Substitutions in a minibinder directed at a nuclear transport factor 2 family protein

An exposed β-strand next to a glycine-containing turn poses a particular chemical problem. Its backbone groups and charged side chains are well solvated, and it offers little hydrophobic surface to offset the cost of displacing that water. The site considered here is of this kind and belongs to a nuclear transport factor 2 family protein from Pseudomonadota. All structures and binding outcomes described below come from computation, not from measurement.

Target sequence: MTAMDFRNLLLLRLEIEALNSEFAYLIDHDQSERVADLFTVDGVYGRSTGGRSVGREAIRNSYSLRKDNGPRTARHIFSNLRLTPLDDGRVGGSCVLTLFAKDGLPPHPADPMVVADYDDIYECGDDGRWRFKERIITWIFVREGASSPLALGAGQEKR

Starting 78-residue minibinder: MRFETLEELFDKIRELAENGEIDPADGEEAMDDFSRFDDDGRFEKHEKRDRGRDVFRFEYIDRETGKVVFFVPVPILR

Backbone model:
């Protein structure tokens, strides 16, 4: 493994933070169909203990189905980003999601629906853009009785 | 193993649960996950054993490309 200097690690972190911010923005602001473009063509998106969509178009289809469920207010807040360069030039990562989500128009009570871990693999394409090669969510805290409005097709109701 | 319909795949999942090869709750969750991912007749259904990860894999495979587009891994019981 070639050692990466400190400046390159800071720039990488900023690019990955920008990617995660865009992921949240697109979902939270009625552009969820564009989230698939943040994944590689063969990207994987799913749950640690459940279904996983494989490929950008499968991921796009999963978000299209969610839009048919009507309007929703959501805010995805990411924290605690940790990055680990991999031997093959990809980057492993983890972060914590705090999700506020409810059906209908704001304002809503200020209590989170889910706190979750994301475990990710990031890949830089030939176009110089970083994308999710893999994003796997693990539910850590789920509010009792909450319906899950997560972007994955299996997220309409959590058990 | 390959199946033409989702109900055939579900019959296999139920068989594995009845035989004690998977946890019945995991089988139900897998069937729920597949029910939420639109099939519309486009996908071949597949079950296989992934020995390296000690799971069964239940898969949708795109008939036109031959590629997996959705899958659910379920732990093999011992």
């Amino acid at each position: 493994m070639t050692a990466m200097d400190f400046r390159n690690l800071l720039l990488l972190r900023l690019e990955i933070e920008a990617l995660n911010s865009e992921f949240a923005y697109l979902i939270d602001h009625d552009q969820s169909e564009r989230v698939a473009d943040l994944f590689t063509v063969d990207g994987v998106y799913g749950r640690s203990t459940g279904g996983r969509s494989v490929g950008r178009e499968a991921i796009r289809n999963s978000y299209s189905l969610r839009k048919d469920n009507g309007p929703r207010t959501a805010r995805h807040i990411f924290s605690n980003l940790r990055l680990t360069p991999l031997d093959d030039g990809r980057v492993g990562g983890s972060c914590v999601l705090t999700l506020f989500a409810k059906d209908g128009l704001p304002p809503h009570p200020a209590d989170p629906m889910v706190v979750a871990d994301y475990d990710d693999i990031y890949e830089c394409g030939d176009d110089g853009r970083w994308r999710f090669k893999e994003r796997i969510i693990t539910w850590i805290f789920v509010r009792e009785g909450a319906s899950s409005p997560l972007a994955l097709g299996a997220g309409q109701e959590k058990r | 193993m390959r199946f033409e319909t989702l109900e055939e795949l579900f019959d296999k999942i139920r068989e594995l649960a009845e035989n004690g090869e998977i946890d019945p709750a995991d089988g139900e969750e897998a069937m729920d996950d597949f029910s939420r991912f639109d099939d519309d007749g486009r996908f071949e259904k597949h079950e296989k054993r992934d020995r390296g990860r000690d799971v069964f894999r239940f898969e949708y495979i795109d008939r036109e490309t031959g590629k997996v587009v959705f899958f659910v891994p379920v732990p093999i019981l011992r």

In the starting model, the fourth strand of the binder runs along the target strand, with backbone hydrogen bonds from binder Val69 to target Val54 and from binder Phe71 to target Arg52. Binder Phe70 and Val72 cover the target's Gly50–Arg52 segment, while Glu29 and Asp33, on the binder's second helix, form salt bridges with target Arg47. Every substitution is in the binder. Each mutant is made from and compared with the template, meaning the best design up to that point.

Asp33→Glu/Val69→Ala is predicted to weaken binding. Glu33 keeps the hydrogen bond to the backbone of target Gly51 and comes to rest against Gly50, but the salt bridge to target Arg47 is lost. Ala69 still pairs with the backbone of target Val54. Either the missing ion pair or the lower strand propensity of alanine could be responsible, and this mutant does not separate them.

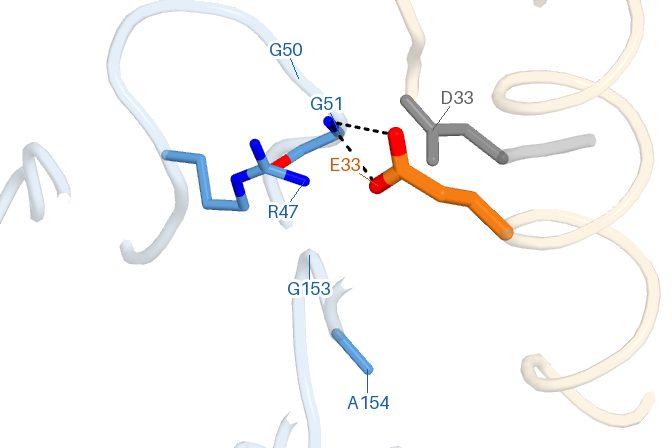
Asp33→Glu near target Arg47, Gly50 and Gly51, with the old side chain in gray, the new one in orange and target residues in blue. The close-ups each come from a single predicted structure, whose polar contacts are dashed; only those that persist from model to model count as bonds in the text.

Asp33→Glu/Phe71→Ile is computed to be unfavorable. Here Glu33 retains the salt bridge to target Arg47, which turns suspicion toward the strand. The ring of Phe71 lies against both Arg52 and Val54 of the target, whereas Ile71 keeps the backbone hydrogen bond but packs only against Val54. The smaller, branched side chain may cover this surface less well. The starting design remains the template.

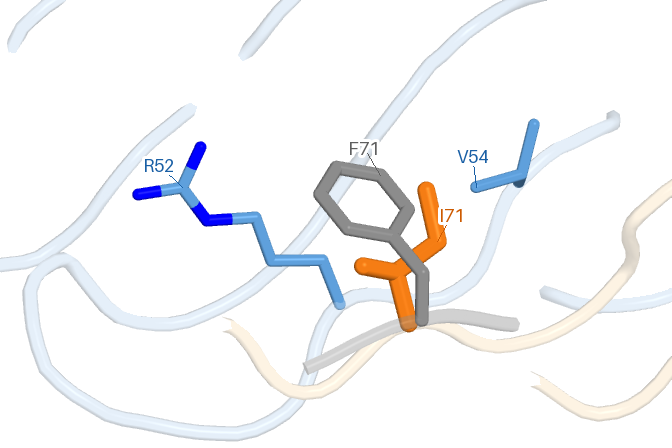
Phe71→Ile beside target Arg52 and Val54.

With Pro73→Lys, the design is less likely to bind, by the model. Pro73, farther along the fourth strand, only grazes target Gly50 and Arg52. Lysine places a positive charge close to that arginine, and repulsion between them is a plausible cause of the loss.

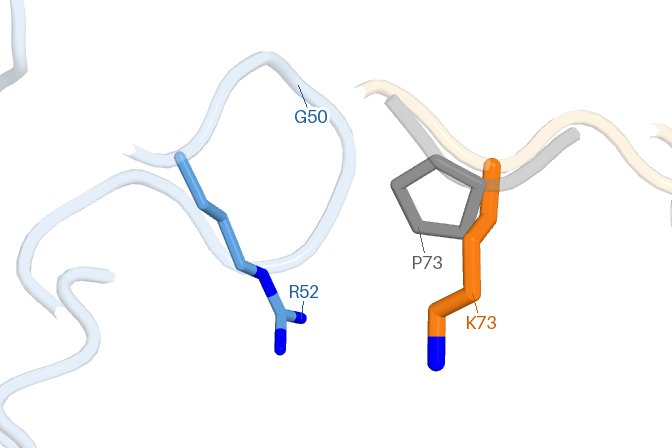
Pro73→Lys beside target Gly50 and Arg52.

Gly27→Ala/Phe71→Tyr is predicted to be beneficial. Tyr71 preserves the backbone pairing and the ring contacts with target Arg52 and Val54, and it adds a hydrogen bond to Arg52. A hydroxylated ring suits a surface that is partly aliphatic and partly polar. Position 27, in the second helix, makes no lasting contact with the target as either residue, although alanine may stabilize the helix. The gain cannot be assigned to one substitution, and both enter the template.

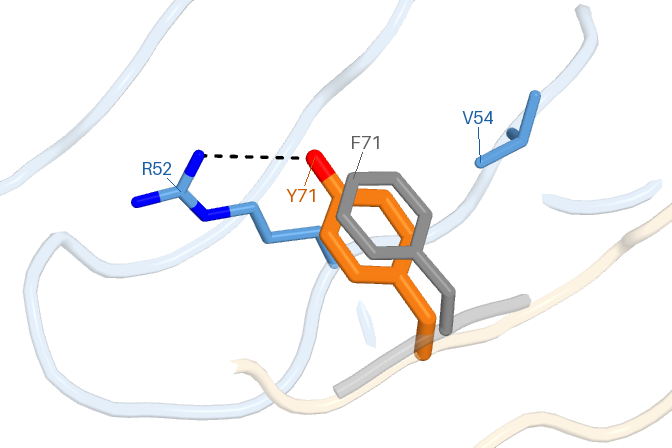
Phe71→Tyr with target Arg52 and Val54.

Arg36→Pro is predicted to strengthen binding. This loop residue faces the C-terminal tail of the target, where Arg36 touches Ala151 in the template and Pro36 touches Gln156 instead. New contacts also appear elsewhere: binder Asp50 forms a salt bridge with target Arg52, and binder Arg51 forms one with target Asp119, while also approaching the like charge of target Arg52. Proline restricts the backbone and may act indirectly, by settling the binder where these ion pairs can form. The substitution is carried forward.

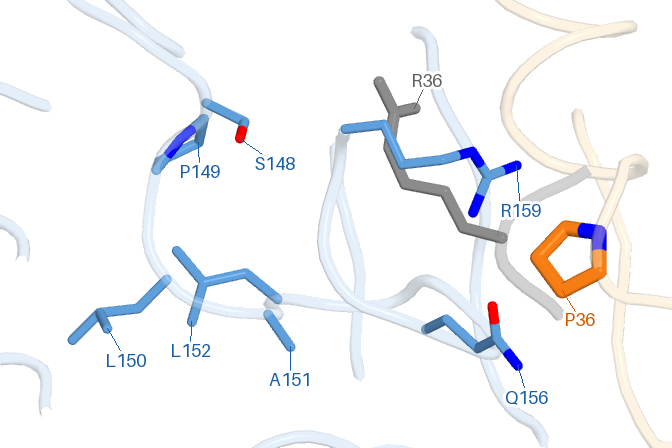
Arg36→Pro among target residues including Leu150, Ala151 and Gln156.

Tyr71→Ala is computed to be strongly unfavorable. The model can no longer place the binder reliably, so no new contacts can be described. Alanine could in principle still pair through its backbone, which suggests that the tyrosine side chain, covering target Arg52 and Val54 and hydrogen bonding to the arginine, is an important anchor.

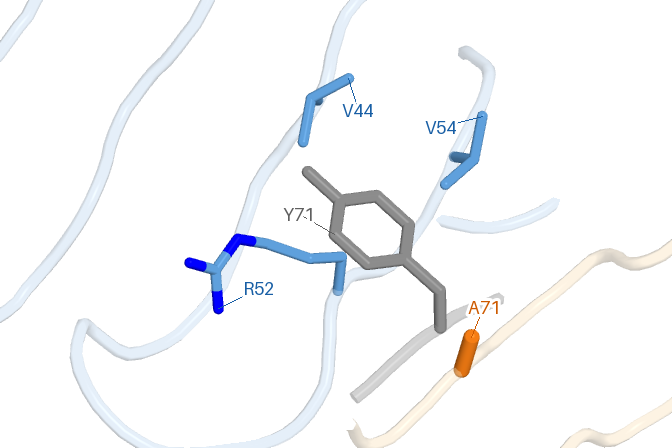
Tyr71→Ala with target Val44, Arg52 and Val54.

Pro73→Asn is predicted to be highly deleterious. In the current template Pro73 rests against target Arg52, whereas Asn73 makes only glancing contact with target Thr49, Gly50 and Arg52. The likely cost is the exchange of nonpolar packing for an amide that finds no steady partner on the target and is poorly suited to a strand.

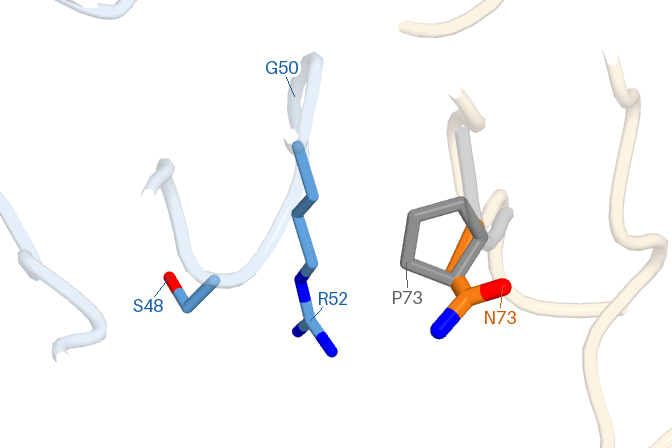
Pro73→Asn with target Ser48, Gly50 and Arg52.

Asp33→Glu on its own is predicted to be neutral. Both acids form the salt bridge to target Arg47 and the hydrogen bond to the Gly51 backbone, and the added contact of glutamate with target Gly50 brings no evident benefit. This hints that Val69→Ala and Phe71→Ile contributed to the earlier losses, although the template has since changed. Asp33 is retained.

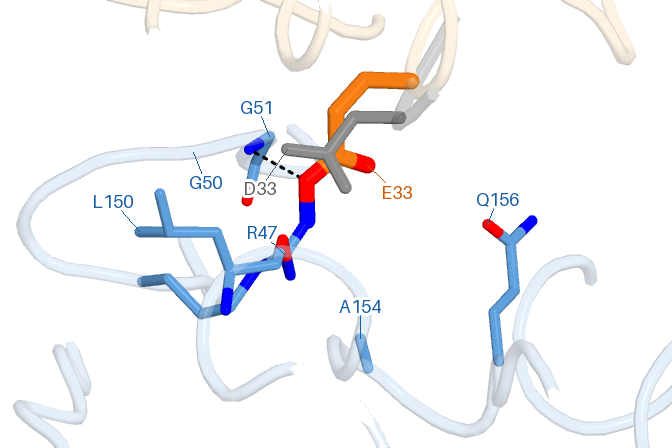
Asp33→Glu with target Arg47, Gly50, Gly51 and nearby tail residues.

Arg51→Asp makes the design far less likely to bind, by the model, and leaves it without a dependable docked arrangement. In the template, this loop arginine pairs with target Asp119 despite lying near target Arg52. Reversing its charge might relieve that repulsion, but it would also remove the salt bridge and set one carboxylate against another. The pairing with Asp119 appears to matter more.

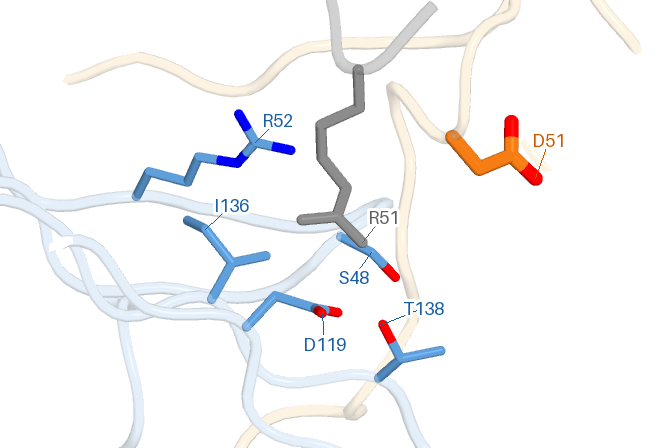
Arg51→Asp, overlaid on the template's pose, with target Arg52, Asp119 and Ile136.

For Pro73→Leu, predicted binding is essentially unchanged. Unlike proline, leucine has a backbone NH, and Leu73 forms a backbone hydrogen bond with target Gly50. Binder Pro75 also comes into contact with target Thr49. However, position 73 no longer lies against target Arg52, so gains and losses may cancel. The template keeps its proline.

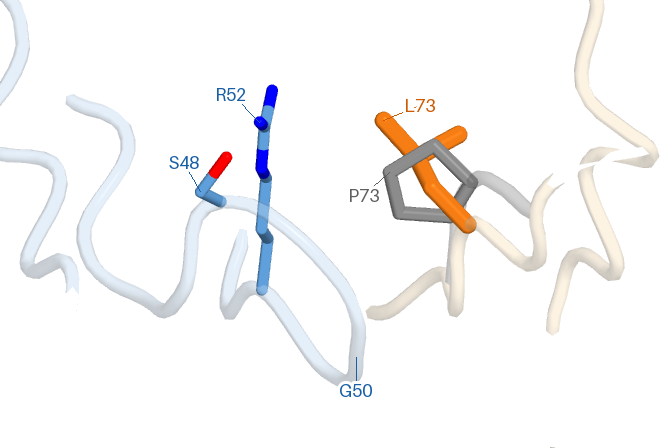
Pro73→Leu with target Ser48, Gly50 and Arg52.

Asp32→Glu is computed to be neither favorable nor unfavorable, and is not adopted. Neither acid at this position in the second helix engages the target consistently, so an extra methylene with no change of charge has little to act on.

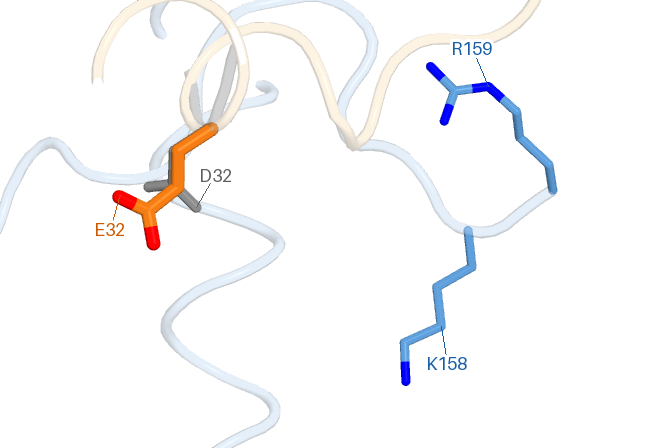
Asp32→Glu with target Lys158 and Arg159.

Val68→Lys is predicted to weaken binding greatly. Val68, in the loop leading into the fourth strand, scarcely reaches target Val54. Lysine makes fuller contact with it, but the binder shifts, and the salt bridges from binder Asp50 to target Arg52 and from binder Arg51 to target Asp119 disappear. Their loss probably outweighs the local gain, though the contacts do not show why the binder moves.

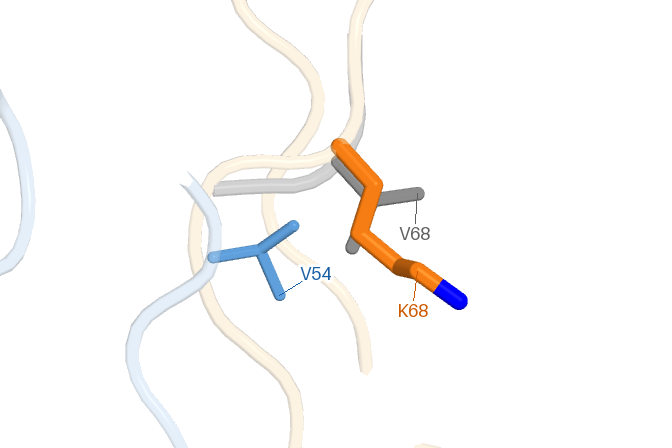
Val68→Lys beside target Val54.

Pro73→Phe is computed to be markedly unfavorable. Phe73 gains the backbone hydrogen bond to target Gly50 and still lies against target Arg52, so the contacts do not explain the result. A bulky ring may be difficult to accommodate beside the turn, but this is conjecture.

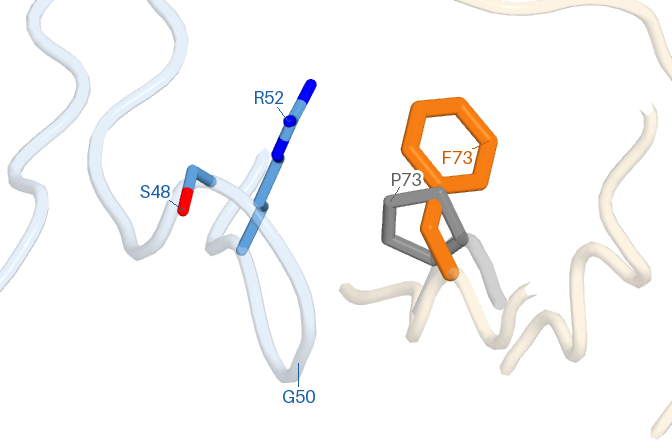
Pro73→Phe with target Ser48, Gly50 and Arg52.

Asp32→Ser/Asp33→Gly is predicted to be severely deleterious, and no reliable complex is obtained. Glycine removes the carboxylate that engages target Arg47 and the Gly51 backbone, and it may also loosen the second helix. Because Asp32 has no persistent target contact, position 33 is the likelier source of the damage, although the substitutions are not tested separately.

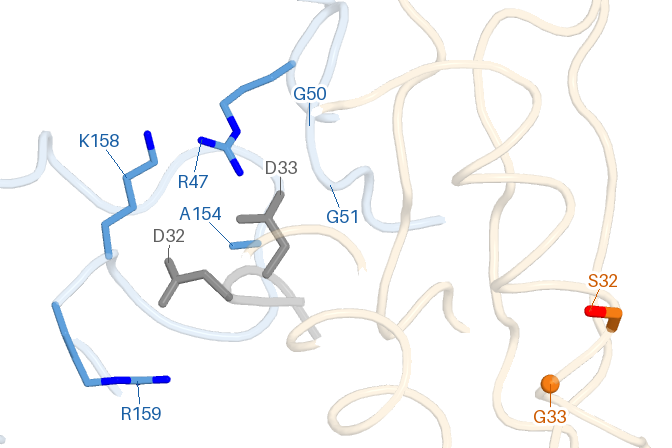
Asp32→Ser/Asp33→Gly, overlaid on the template's pose, with target Arg47, Gly50, Gly51, Lys158 and Arg159.

Glu29→Asp leaves the design about as likely to bind, by the model. The shorter acid on the second helix gives up its salt bridge with target Arg47, pairing instead with Arg159 and touching Lys158 in the target's tail. One ion pair seems to compensate for the other, and the template is unchanged.

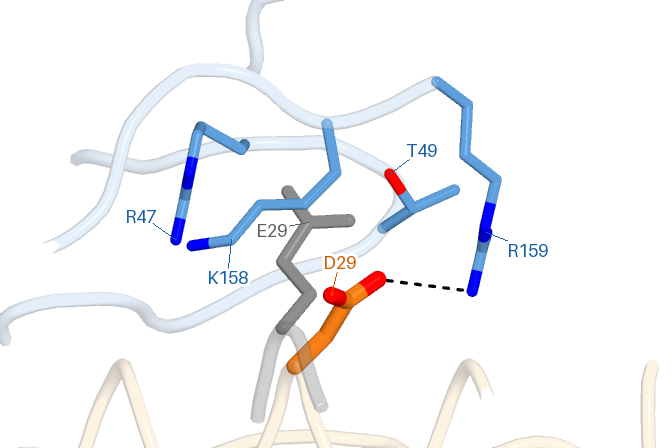
Glu29→Asp with target Arg47, Thr49, Lys158 and Arg159.

Pro73→Ile is computed to be favorable. Ile73 extends the backbone pairing to target Gly50 while preserving the contact with target Arg52 that leucine loses. In addition, binder Arg53 gains a hydrogen bond to target Thr49, and binder Pro75 settles against the same threonine. Since phenylalanine makes the same direct contacts and fares badly, the benefit probably depends on shape as well: isoleucine is compact, β-branched and well suited to an extended backbone. This mutant becomes the template.

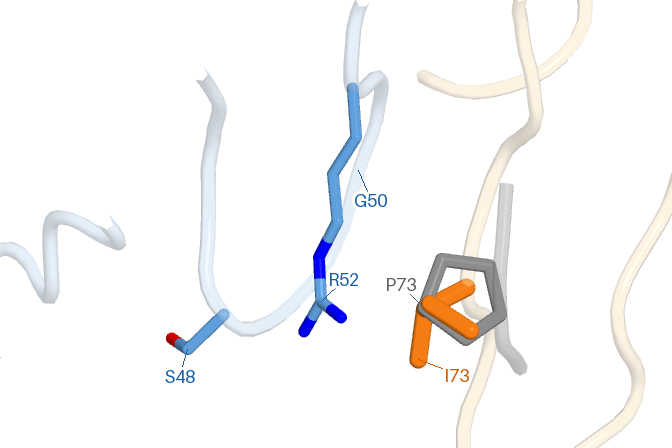
Pro73→Ile with target Ser48, Gly50 and Arg52.

Tyr71→Arg is predicted to weaken binding sharply, and the model finds no trustworthy placement for the binder. Arginine is long and can form hydrogen bonds, but it lacks the aromatic ring that covers target Arg52 and Val54, and it would bring a positive charge next to Arg52. Together with the alanine mutant, this suggests that size alone cannot replace the ring.

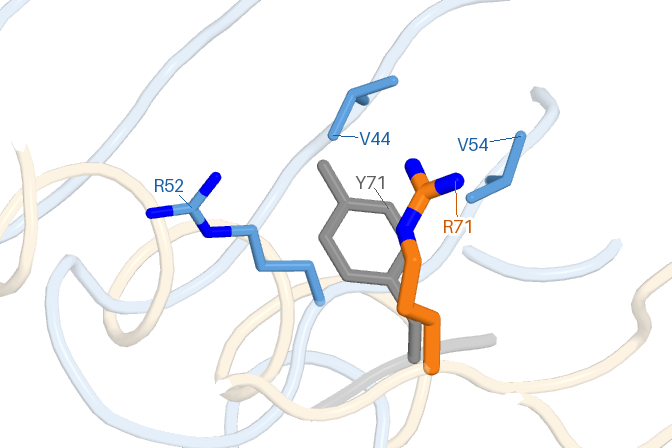
Tyr71→Arg, overlaid on the template's pose, with target Val44, Arg52 and Val54.

Tyr71→Ile/Ile73→Pro is predicted to be strongly deleterious. Ile71 keeps its backbone pairing and touches target Arg52 and Val54, but cannot supply the side-chain hydrogen bond of tyrosine. Pro73 still meets target Arg52 but loses the backbone bond to Gly50. The binder also shifts, so that its Arg51 leaves target Ile136 and its Arg53 loses hydrogen bonds to target Thr49 and the Ser48 backbone. Both substitutions probably contribute, in unknown proportion, and neither is kept.

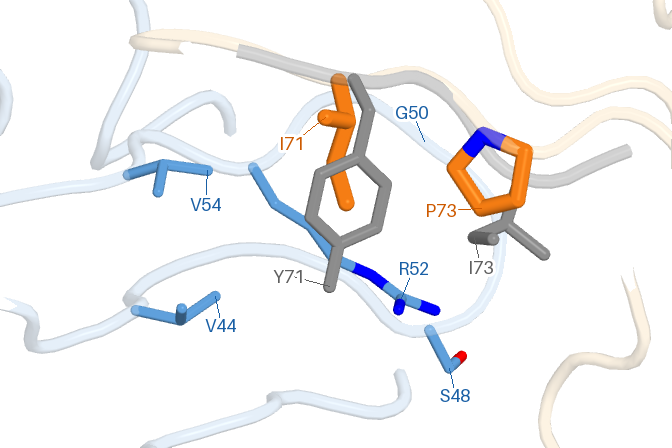
Tyr71→Ile/Ile73→Pro with target Val44, Ser48, Gly50, Arg52 and Val54.

The best design overall is Gly27→Ala/Arg36→Pro/Phe71→Tyr/Pro73→Ile. By the model it is far more likely to bind than the starting design, and its interface is predicted with confidence.

Final sequence: MRFETLEELFDKIRELAENGEIDPADAEEAMDDFSPFDDDGRFEKHEKRDRGRDVFRFEYIDRETGKVVFYVIVPILR

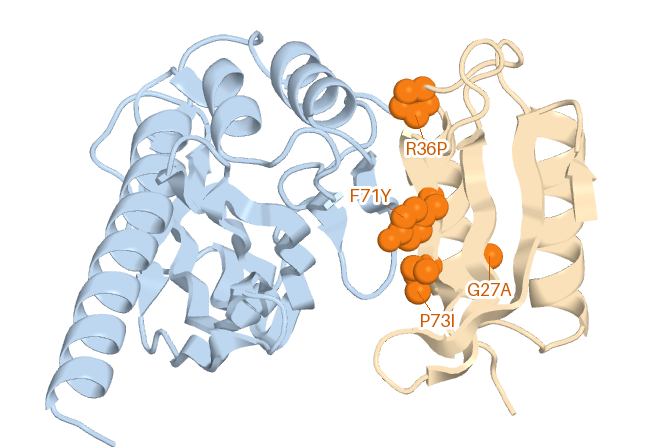
The whole final complex, with the target in pale blue, the binder in pale orange and the side chains that differ from the start as orange spheres.

For this target, the predictions favor a binder strand that pairs through positions 69, 71 and 73 with the backbone of target Val54, Arg52 and Gly50, while binder Phe70, Val72 and Pro75 cover the stretch from target Thr49 to Arg52. Position 71 is best served by an aromatic ring, with tyrosine also offering a hydrogen bond to target Arg52. Designs with alanine, arginine or isoleucine there all fare worse, although isoleucine is tested only alongside other substitutions. Position 73 favors a medium-sized aliphatic residue, with isoleucine ahead of leucine and proline, and disfavors lysine, asparagine and phenylalanine.

Around the strand, the predictions favor complementary polar groups on the binder: an acid of either length at position 33 for target Arg47 and the Gly51 backbone, and arginine at position 51 for target Asp119. Binder Asp50 and Arg53 add modelled contacts with target Arg52 and Thr49, respectively, though neither is varied. Proline is preferred to arginine at position 36, and positions 29 and 32 accept either acid. The changes to avoid are stripping the acids from positions 32 and 33 together, reversing the charge at position 51, and placing lysine at position 68, where a new local contact comes with the loss of salt bridges elsewhere.